The patch of SdhE that this antibody covers is an arginine-bearing loop running into a helix, where leucines sit among acidic side chains, with neighbouring helices around the rim. SdhE is a bacterial FAD assembly factor, and the binder is an antibody Fv. Every structure and binding outcome here is computed, not measured.

The target sequence: MNDLETDARRTLWRSRRGLLELDLLLPPFTRARYQLLDAAERAAYRALLEREDTEIWSWLQHRTTPDAPELLSIVEAILRFNTCAAQHAELN

The starting Fv: VH: EVQLVESGGGLVQPGGSLRLSCAASGFTFSSGVMHWVRQAPGKGLEWVASILPGLNLPSYADSVKGRFTISADTSKNTAYLQMNSLRAEDTAVYYCARTKSRYDPDKPSGHYFDYWGQGTLVTVSS VL: DIQMTQSPSSLSASVGDRVTITCRASQSIDSELAWYQQKPGKAPKLLIYSTSTLQSGVPSRFSGSRSGTDFTLTISSLQPEDFATYYCQQYGVPLAWTFGQGTKVEIK

Computed backbone of the complex, before any changes:
């Protein structure tokens, strides 16, 4: 197993959350997209996962804005993935 | 008291369409997750689709992707399942169900279906 | 996908009997398993979640346990209202939830 595969498996585990809504949204995004991200994007996602569930959920609801542009970029990618998957099932 | 009431089932030919509704009451509809779970006659249970009603973000089982669309109208406390390109293997009782939103700081939240509607029968037959 | 293998597929028992139903996961799901009861013509009803936690209103004669990937539902003293089909459900992988095929408990 290479380092990216090990990193992806660990990150998938860390994407499991105590808040139901996050546990529904984050693991599928991680499974489908994490290994397609570049190194900087992967680092930003891992940093996002170090935040508390209520903070991440507030970002996904657009109630607050992440304090770094790379975190905002990942939040928008998560939202786009879930919207895209629903609207374009033939692309999966 | 929590109540989920499905409607819209019926008999349809292969390739046809139906729209199911799930009217919800007794809880905060925009919180938690709404699901459709089906049961073919004499068979077990199969998850079909889920939605986060507050963000209108759906998810689907592979067997129905591209053919079924789940949606929610929070102003009517109602979830929907639009079923297109129906096949004989889609014949089942369709239940709507929910997972109540919970937060556990120490472990992942649980995706169990704590309340179910009565079901509505869909028959796909030539 | 995670396969859930239930056994037995059916059993006959008398009121007062101790009944045990087993569900085996094809891979680790930690304790992320629920049990449901379904009576003919009715929707499933949640009995147990997180392997061993009883849903509110479920009688204490129902219990759940785990050994590795083997999960057990036990009814300590079967009552007339317990004749039903029982299903396990794993939720260890979000959006890939699967059910066991069911165990029918019939009156002897």
């Amino acid at each position: 197993m290479n380092d990216l595969e090990t990193d992806a498996r660990r990150t998938l585990w860390r994407s499991r959350r105590g808040l139901l809504e996050l546990d529904l949204l984050l693991p599928p995004f991680t499974r489908a997209r994490y290994q397609l991200l570049d190194a900087a994007e992967r680092a930003a996602y891992r940093a996002l996962l170090e935040r508390e569930d209520t903070e991440i959920w507030s970002w996904l609801q657009h109630r607050t804005t992440p304090d770094a542009p790379e975190l905002l970029s990942i939040v928008e990618a998560i939202l786009r993935f879930n919207t895209c998957a629903a609207q374009h099932a033939e692309l999966n | 008291e929590v109540q989920l009431v499905e409607s819209g089932g019926g008999l349809v030919q292969p390739g046809g369409s139906l729209r199911l509704s799930c009217a919800a009451s007794g809880f905060t509809f925009s919180s938690g997750v709404m699901h459709w779970v089906r049961q073919a006659p004499g068979k077990g249970l199969e998850w079909v689709a889920s939605i986060l009603p507050g963000l209108n973000l759906p998810s689907y089982a592979d067997s129905v992707k591209g053919r079924f669309t789940i949606s929610a109208d929070t102003s009517k406390n109602t979830a929907y399942l639009q079923m297109n390109s129906l096949r004989a293997e889609d014949t089942a009782v369709y239940y709507c169900a929910r997972t109540k939103s919970r937060y556990d700081p120490d472990k992942p939240s649980g995706h169990y279906f704590d309340y179910w509607g009565q079901g509505t029968l869909v028959t796909v037959s030539s | 996908d995670i396969q859930m293998t239930q056994s037995p597929s059916s059993l006959s028992a008398s009121v007062g009997d101790r009944v045990t139903i087993t569900c085996r996961a094809s891979q680790s799901i930690d304790s992320e398993l629920a049990w449901y009861q379904q009576k003919p013509g009715k929707a499933p009803k949640l009995l147990i979640y997180s392997t061993s936690t009883l849903q509110s209103g479920v009688p204490s004669r129902f219990s759940g346990s785990r050994s590795g990937t083997d999960f057990t539902l036990t009814i300590s003293s079967l009552q007339p209202e317990d004749f039903a089909t029982y299903y396990c459900q794993q939720y260890g992988v979000p959006l890939a939830w699967t059910f066991g095929q069911g165990t029918k408990v019939e009156i002897k």

Heavy-chain residues are marked H:, light-chain residues L:, and target residues have no prefix. Numbering runs sequentially along each chain. Each step is compared with the baseline, the best design up to that point.

The first step combines H:L52→G, H:S101→Y, H:D104→N and L:G92→V, and is expected to weaken the complex greatly. In the baseline, H:L52 in CDR-H2 rests against E21, L24 and L25, while the other positions hydrogen-bond to E21, G18 and R16. The variant has no reliable pose. Glycine would strip away hydrophobic contact and tyrosine might crowd E21, but the mutations cannot be judged separately.

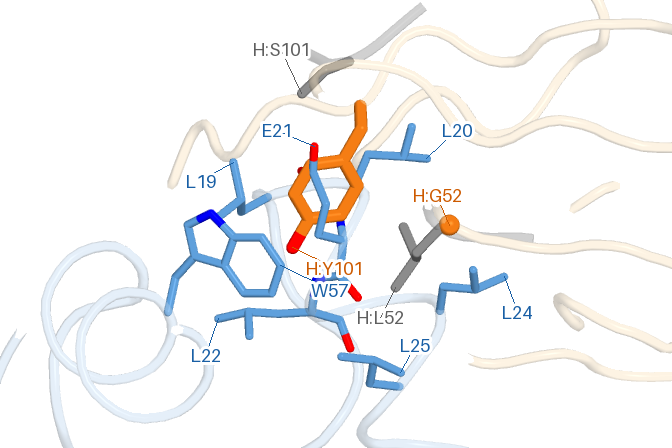
H:S101→Y and H:L52→G laid onto the earlier pose near E21, L24 and L25, with old side chains gray, new ones orange and target residues blue. In every panel, a dashed line is a polar contact in that particular model; only those that persist from model to model count as bonds in the text.

The predicted effect of H:L55→H is a reduction in binding. Both side chains touch W57 and Q61, so the partners are unchanged. Leucine may simply suit the tryptophan's nonpolar surface better than a polar imidazole does.

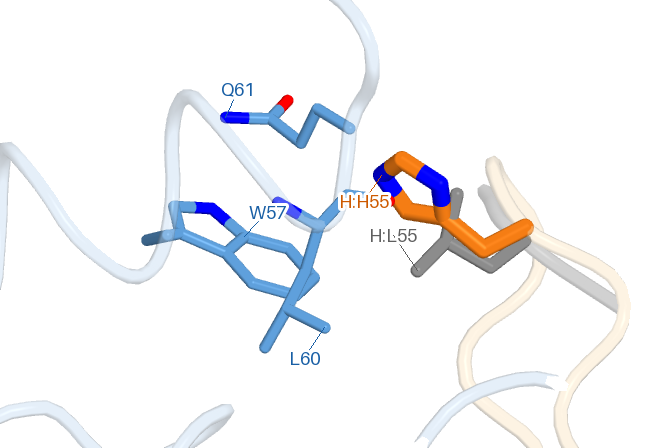
H:L55→H beside W57, L60 and Q61.

Together, H:S31→R, H:K107→M, L:E32→Q and L:W97→F lower predicted binding. The CDR-H1 arginine gains a salt bridge to E21, and position H:107 stays marginal. However, neutral glutamine gives up the salt bridge to R16, the smaller phenylalanine loses steady contact with L24, and L:G92 and L:P94 let go of R16. The light-chain losses plausibly outweigh the new charge pair.

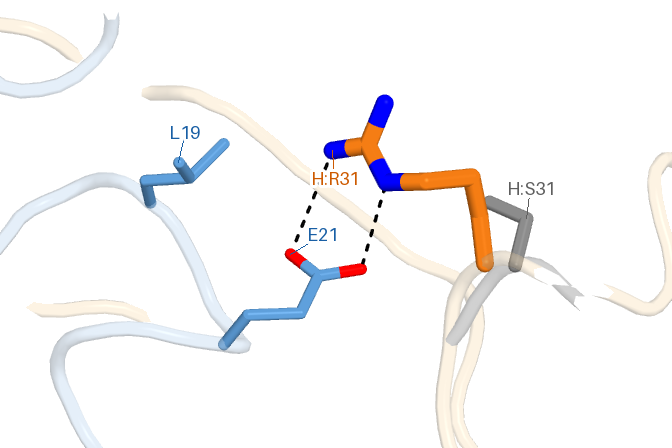
H:S31→R near L19 and E21.

Once H:T99→D is made, the binder is predicted to grip far more loosely. This CDR-H3 threonine lies against L20, and with aspartate no dependable pose emerges. Burying a charge beside a leucine is a likely cost.

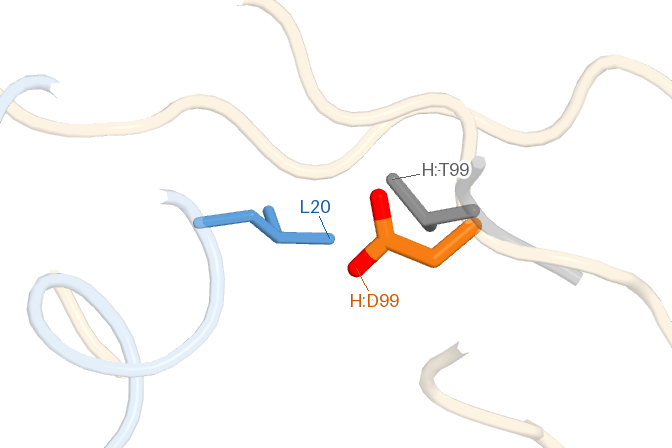
H:T99→D laid onto the earlier pose beside L20.

L:A96→K, in CDR-L3, is expected to strengthen the complex, and it joins the baseline. Neither alanine nor lysine steadily touches the target, so the contacts do not explain the gain.

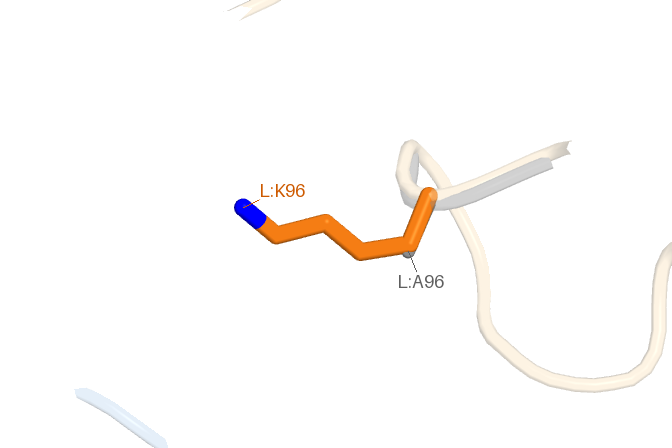
L:A96→K, with no target residue close enough to draw.

For H:S101→H, H:D104→T, H:K107→W and H:P108→Q, the computed effect is a large loss of binding. These CDR-H3 positions line the stretch from R16 to E21, and the variant cannot be placed with confidence. Changing so much at once may disturb the loop's shape.

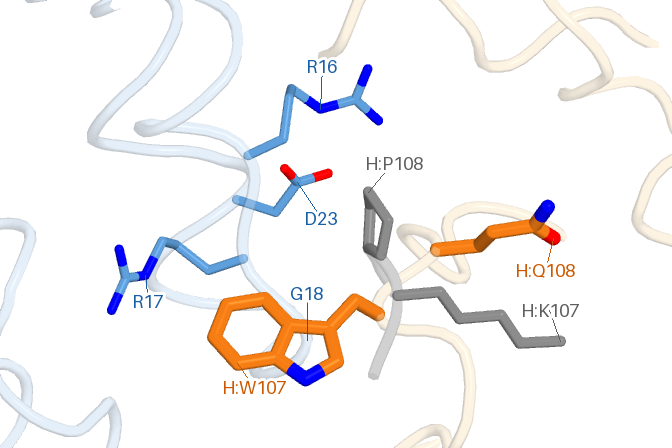
H:K107→W and H:P108→Q near R16, R17, G18 and D23.

Judged against the baseline, H:S101→D sharply diminishes predicted binding. Serine hydrogen-bonds to E21, whereas aspartate makes no steady contact, probably because the carboxylates repel. The backbone bonds from H:G32 to E21 and H:R102 to L20 also disappear, as does the L:L95 contact with P28.

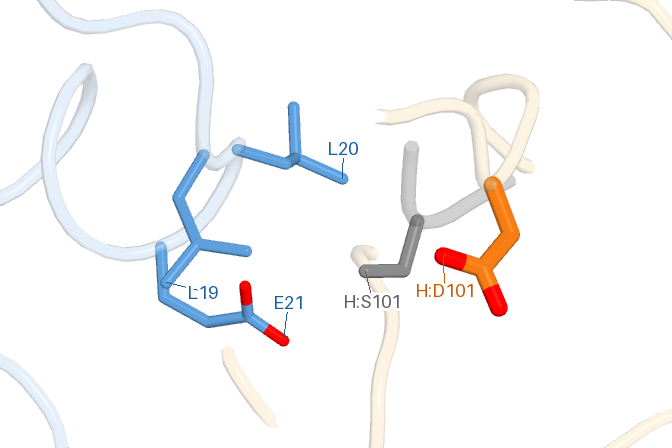
H:S101→D near L19, L20 and E21.

With H:L57→M, the modelled grip stays about the same, and the baseline keeps its leucine. This CDR-H2 position holds on to N82 while trading L25 for L79. One flexible hydrophobic side chain can apparently stand in for another here.

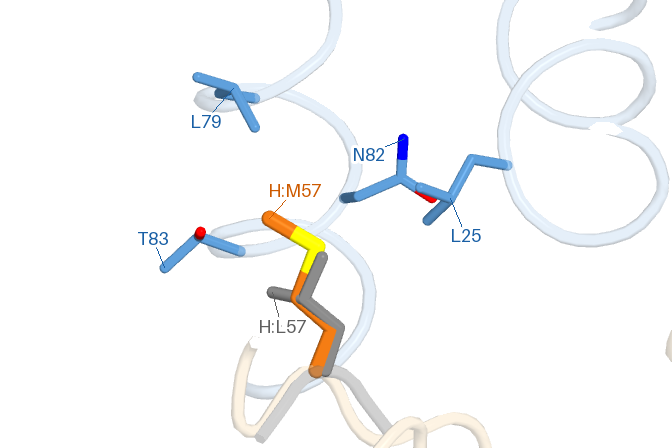
H:L57→M among L25, L79, N82 and T83.

H:Y103→L is expected to weaken the complex considerably. The CDR-H3 tyrosine covers G18, L19 and D53, while leucine reaches only L19 and D53. L:G92 also loses R16, and L:P94 loses R16 and D23. The broad ring may help seat the whole Fv against the target loop.

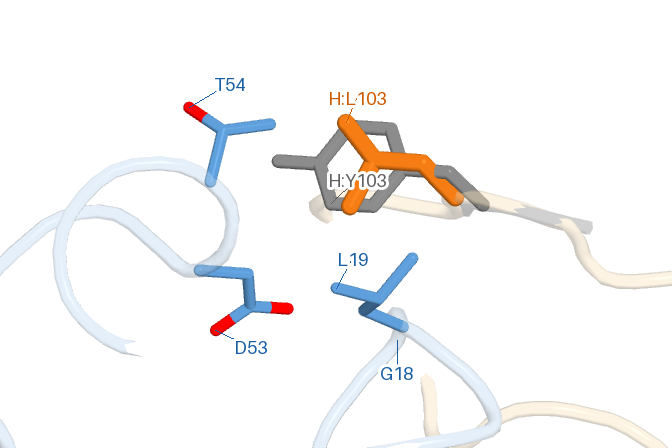
H:Y103→L beside G18, L19 and D53.

The predicted effect of H:Y103→V, H:K107→W, L:E32→W and L:P94→W is a steep reduction in binding. No trustworthy pose remains. The set removes the tyrosine ring, the acidic partner of R16 and a proline nestled against R16, D23 and P27. The bulky tryptophans could add crowding too.

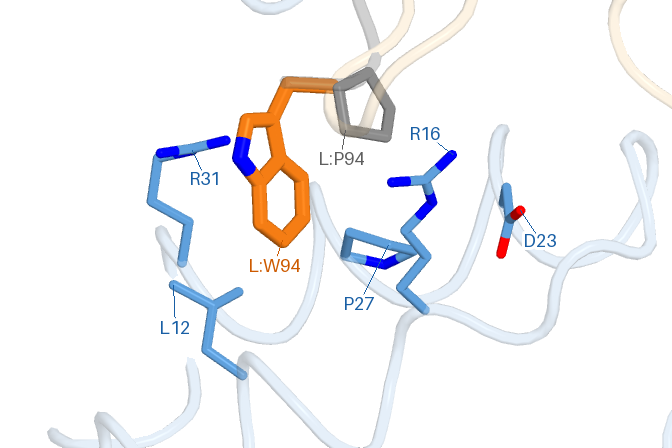
L:P94→W near R16, D23, P27 and R31.

Compared with the baseline, H:K107→T gives much weaker predicted binding. Lysine only grazes R17 and G18, and threonine only grazes G18. So small a change in contacts does not account for so large a drop.

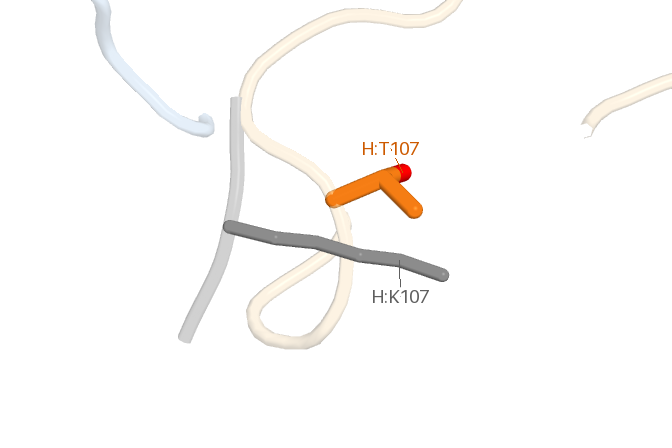
H:K107→T, with no target residue within drawing range.

Once H:L57→R is made, the computed grip is far looser. Leucine's contacts with L25 and N82 give way to an uncertain pose. Since methionine is tolerated, the likely problem is arginine's charged, bulky tip at a partly hydrophobic site.

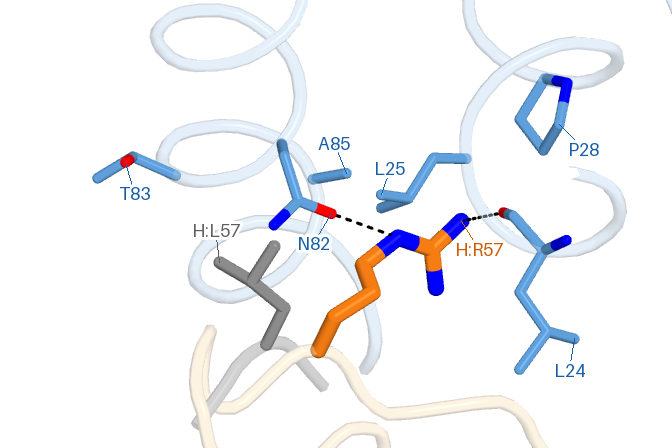
H:L57→R near L24, L25, N82 and T83.

The combination of H:P53→I, H:T99→N, H:K100→D and L:V93→F is expected to strengthen the complex, and all four mutations enter the baseline. In CDR-L3, phenylalanine lies against R31, which valine only brushed, and aromatic rings generally pair well with arginine. H:N99 keeps the L20 contact, consistent with charge being the earlier aspartate's problem. Position H:100 still only skims L20, and H:53 has no steady partner.

Elsewhere, L:P94 gains L24, while H:Y103 loses D53 and the hydrogen bonds from H:S101 to E21 and H:R102 to L20 vanish. Those bonds are evidently dispensable in this setting. No single mutation can be credited with the gain.

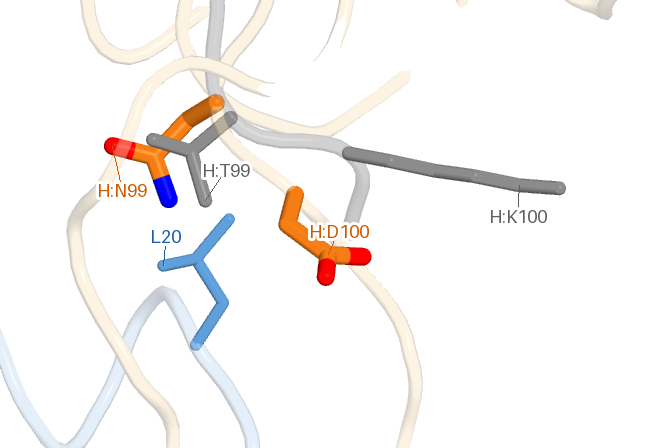
H:T99→N and H:K100→D beside L20.

For H:P58→L, H:K107→R, H:S109→D and H:H111→N, the predicted effect is a major reduction in binding. The first two positions have little or no baseline contact. H:S109, though, bonds to the R17 backbone and touches L20, and H:H111 covers L20, D23 and L24 while hydrogen-bonding to D23. The variant has no credible pose, perhaps because this closely fitted end of CDR-H3 is disrupted.

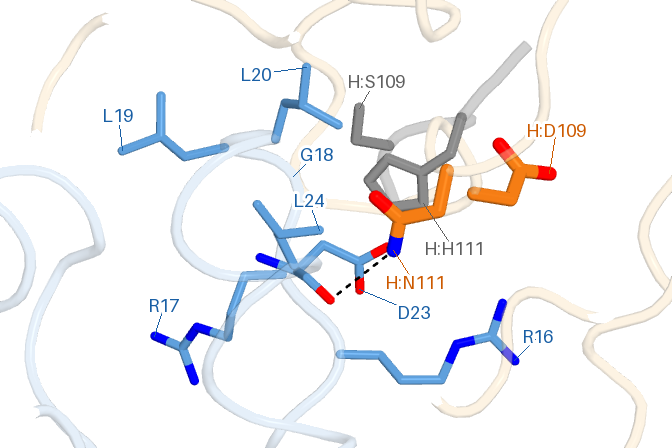
H:H111→N and H:S109→D near R17, L20, D23 and L24.

Against the baseline, H:L55→N, H:L57→R, H:P108→R and H:S109→H greatly diminish modelled binding. There are new hydrogen bonds, from H:H109 to R16 and G18 and from H:R57 to N82, and L:G92 and L:P94 regain R16. But H:R108 puts a positive charge beside R16, H:N55 loses Q61, and H:R57 loses T83. H:N99 and H:H111 also leave L20, and H:G32 releases E21. Added polar contacts seem a poor trade for charge repulsion and an uncovered leucine.

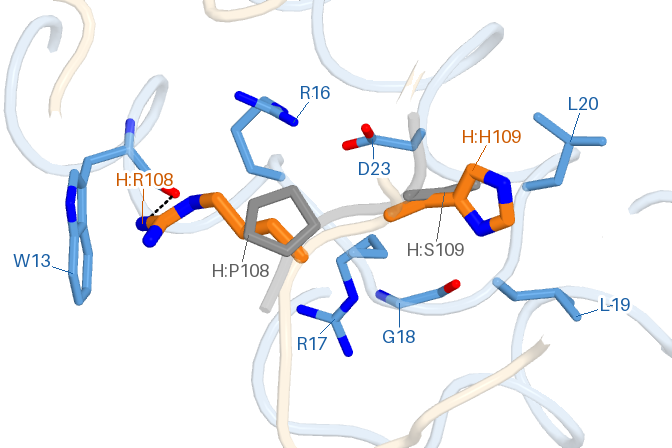
H:S109→H and H:P108→R near R16, G18, L20 and D23.

With H:G32→Y, H:P58→W, H:P108→H and L:E32→Q, the binder is predicted to hold on much more loosely. No pose is convincing. H:P58 has no steady contact to lose, but tyrosine may crowd the spot where the H:G32 backbone bonds to E21. The other mutations alter partners of R16, removing its salt bridge along with a like-charge approach to D23.

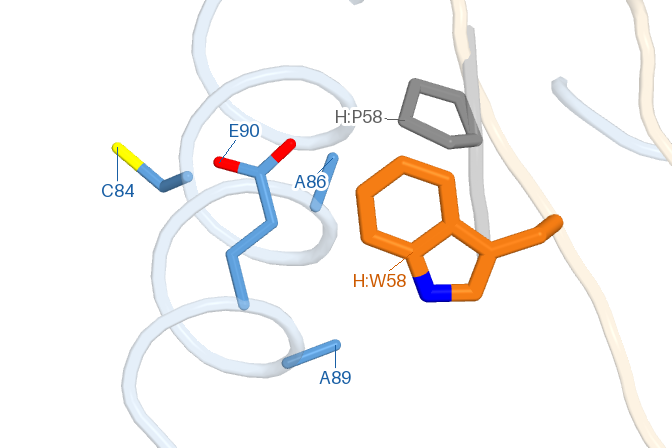
H:P58→W near C84, A86, A89 and E90.

On its own, H:P108→Q is expected to weaken the complex. Proline sits against R16, whereas glutamine finds no lasting partner. H:S109 also loses its backbone bond to R17, and H:V33 loses L24. Proline's rigidity may hold this part of CDR-H3 in register.

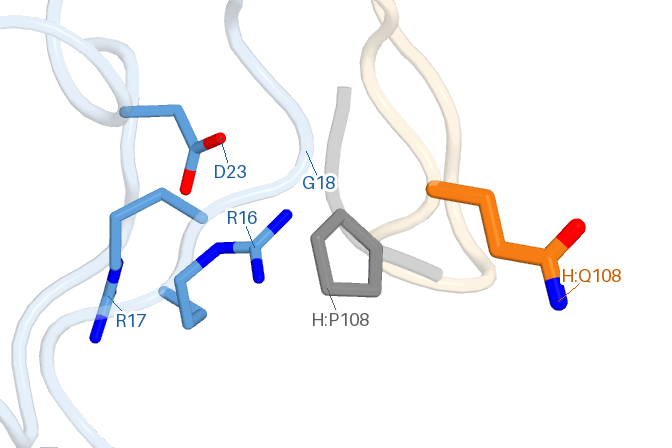
H:P108→Q near R16, R17, G18 and D23.

The best design overall carries H:P53→I, H:T99→N, H:K100→D, L:V93→F and L:A96→K. It is predicted to bind better than the starting Fv, with moderate confidence in the modelled interface.

Its sequence: VH: EVQLVESGGGLVQPGGSLRLSCAASGFTFSSGVMHWVRQAPGKGLEWVASILIGLNLPSYADSVKGRFTISADTSKNTAYLQMNSLRAEDTAVYYCARNDSRYDPDKPSGHYFDYWGQGTLVTVSS VL: DIQMTQSPSSLSASVGDRVTITCRASQSIDSELAWYQQKPGKAPKLLIYSTSTLQSGVPSRFSGSRSGTDFTLTISSLQPEDFATYYCQQYGFPLKWTFGQGTKVEIK

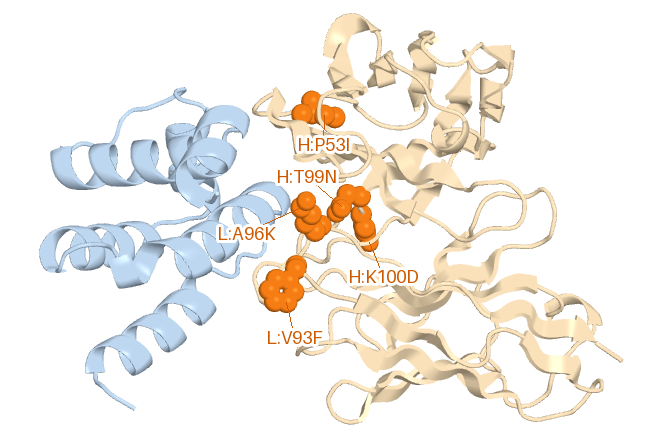
The final complex, with the target pale blue, the binder pale orange and the changed side chains as orange spheres.

The predictions favor uncharged, largely hydrophobic cover over L20, L24 and L25, supplied by H:V33, H:L52, H:N99, H:H111, L:P94 and L:W97, with H:H111 also bonding to D23. Along the target loop, they favor an aromatic H:Y103 over G18 and L19, a rigid H:P108 against R16, and the H:S109 backbone bond to R17. The acidic L:E32 pairs with R16, though it is never tested alone.

At the rim, the preference is for leucine at H:55 beside W57 and leucine or methionine at H:57. Phenylalanine at L:93 against R31 is promising, but supported only as part of a group. The lysines at H:107 and L:96 are favored for reasons the contacts leave open. The predictions argue against aspartate at H:99 or H:101, arginine at H:57, a smaller aliphatic side chain at H:103 and, more tentatively, a positive charge facing R16.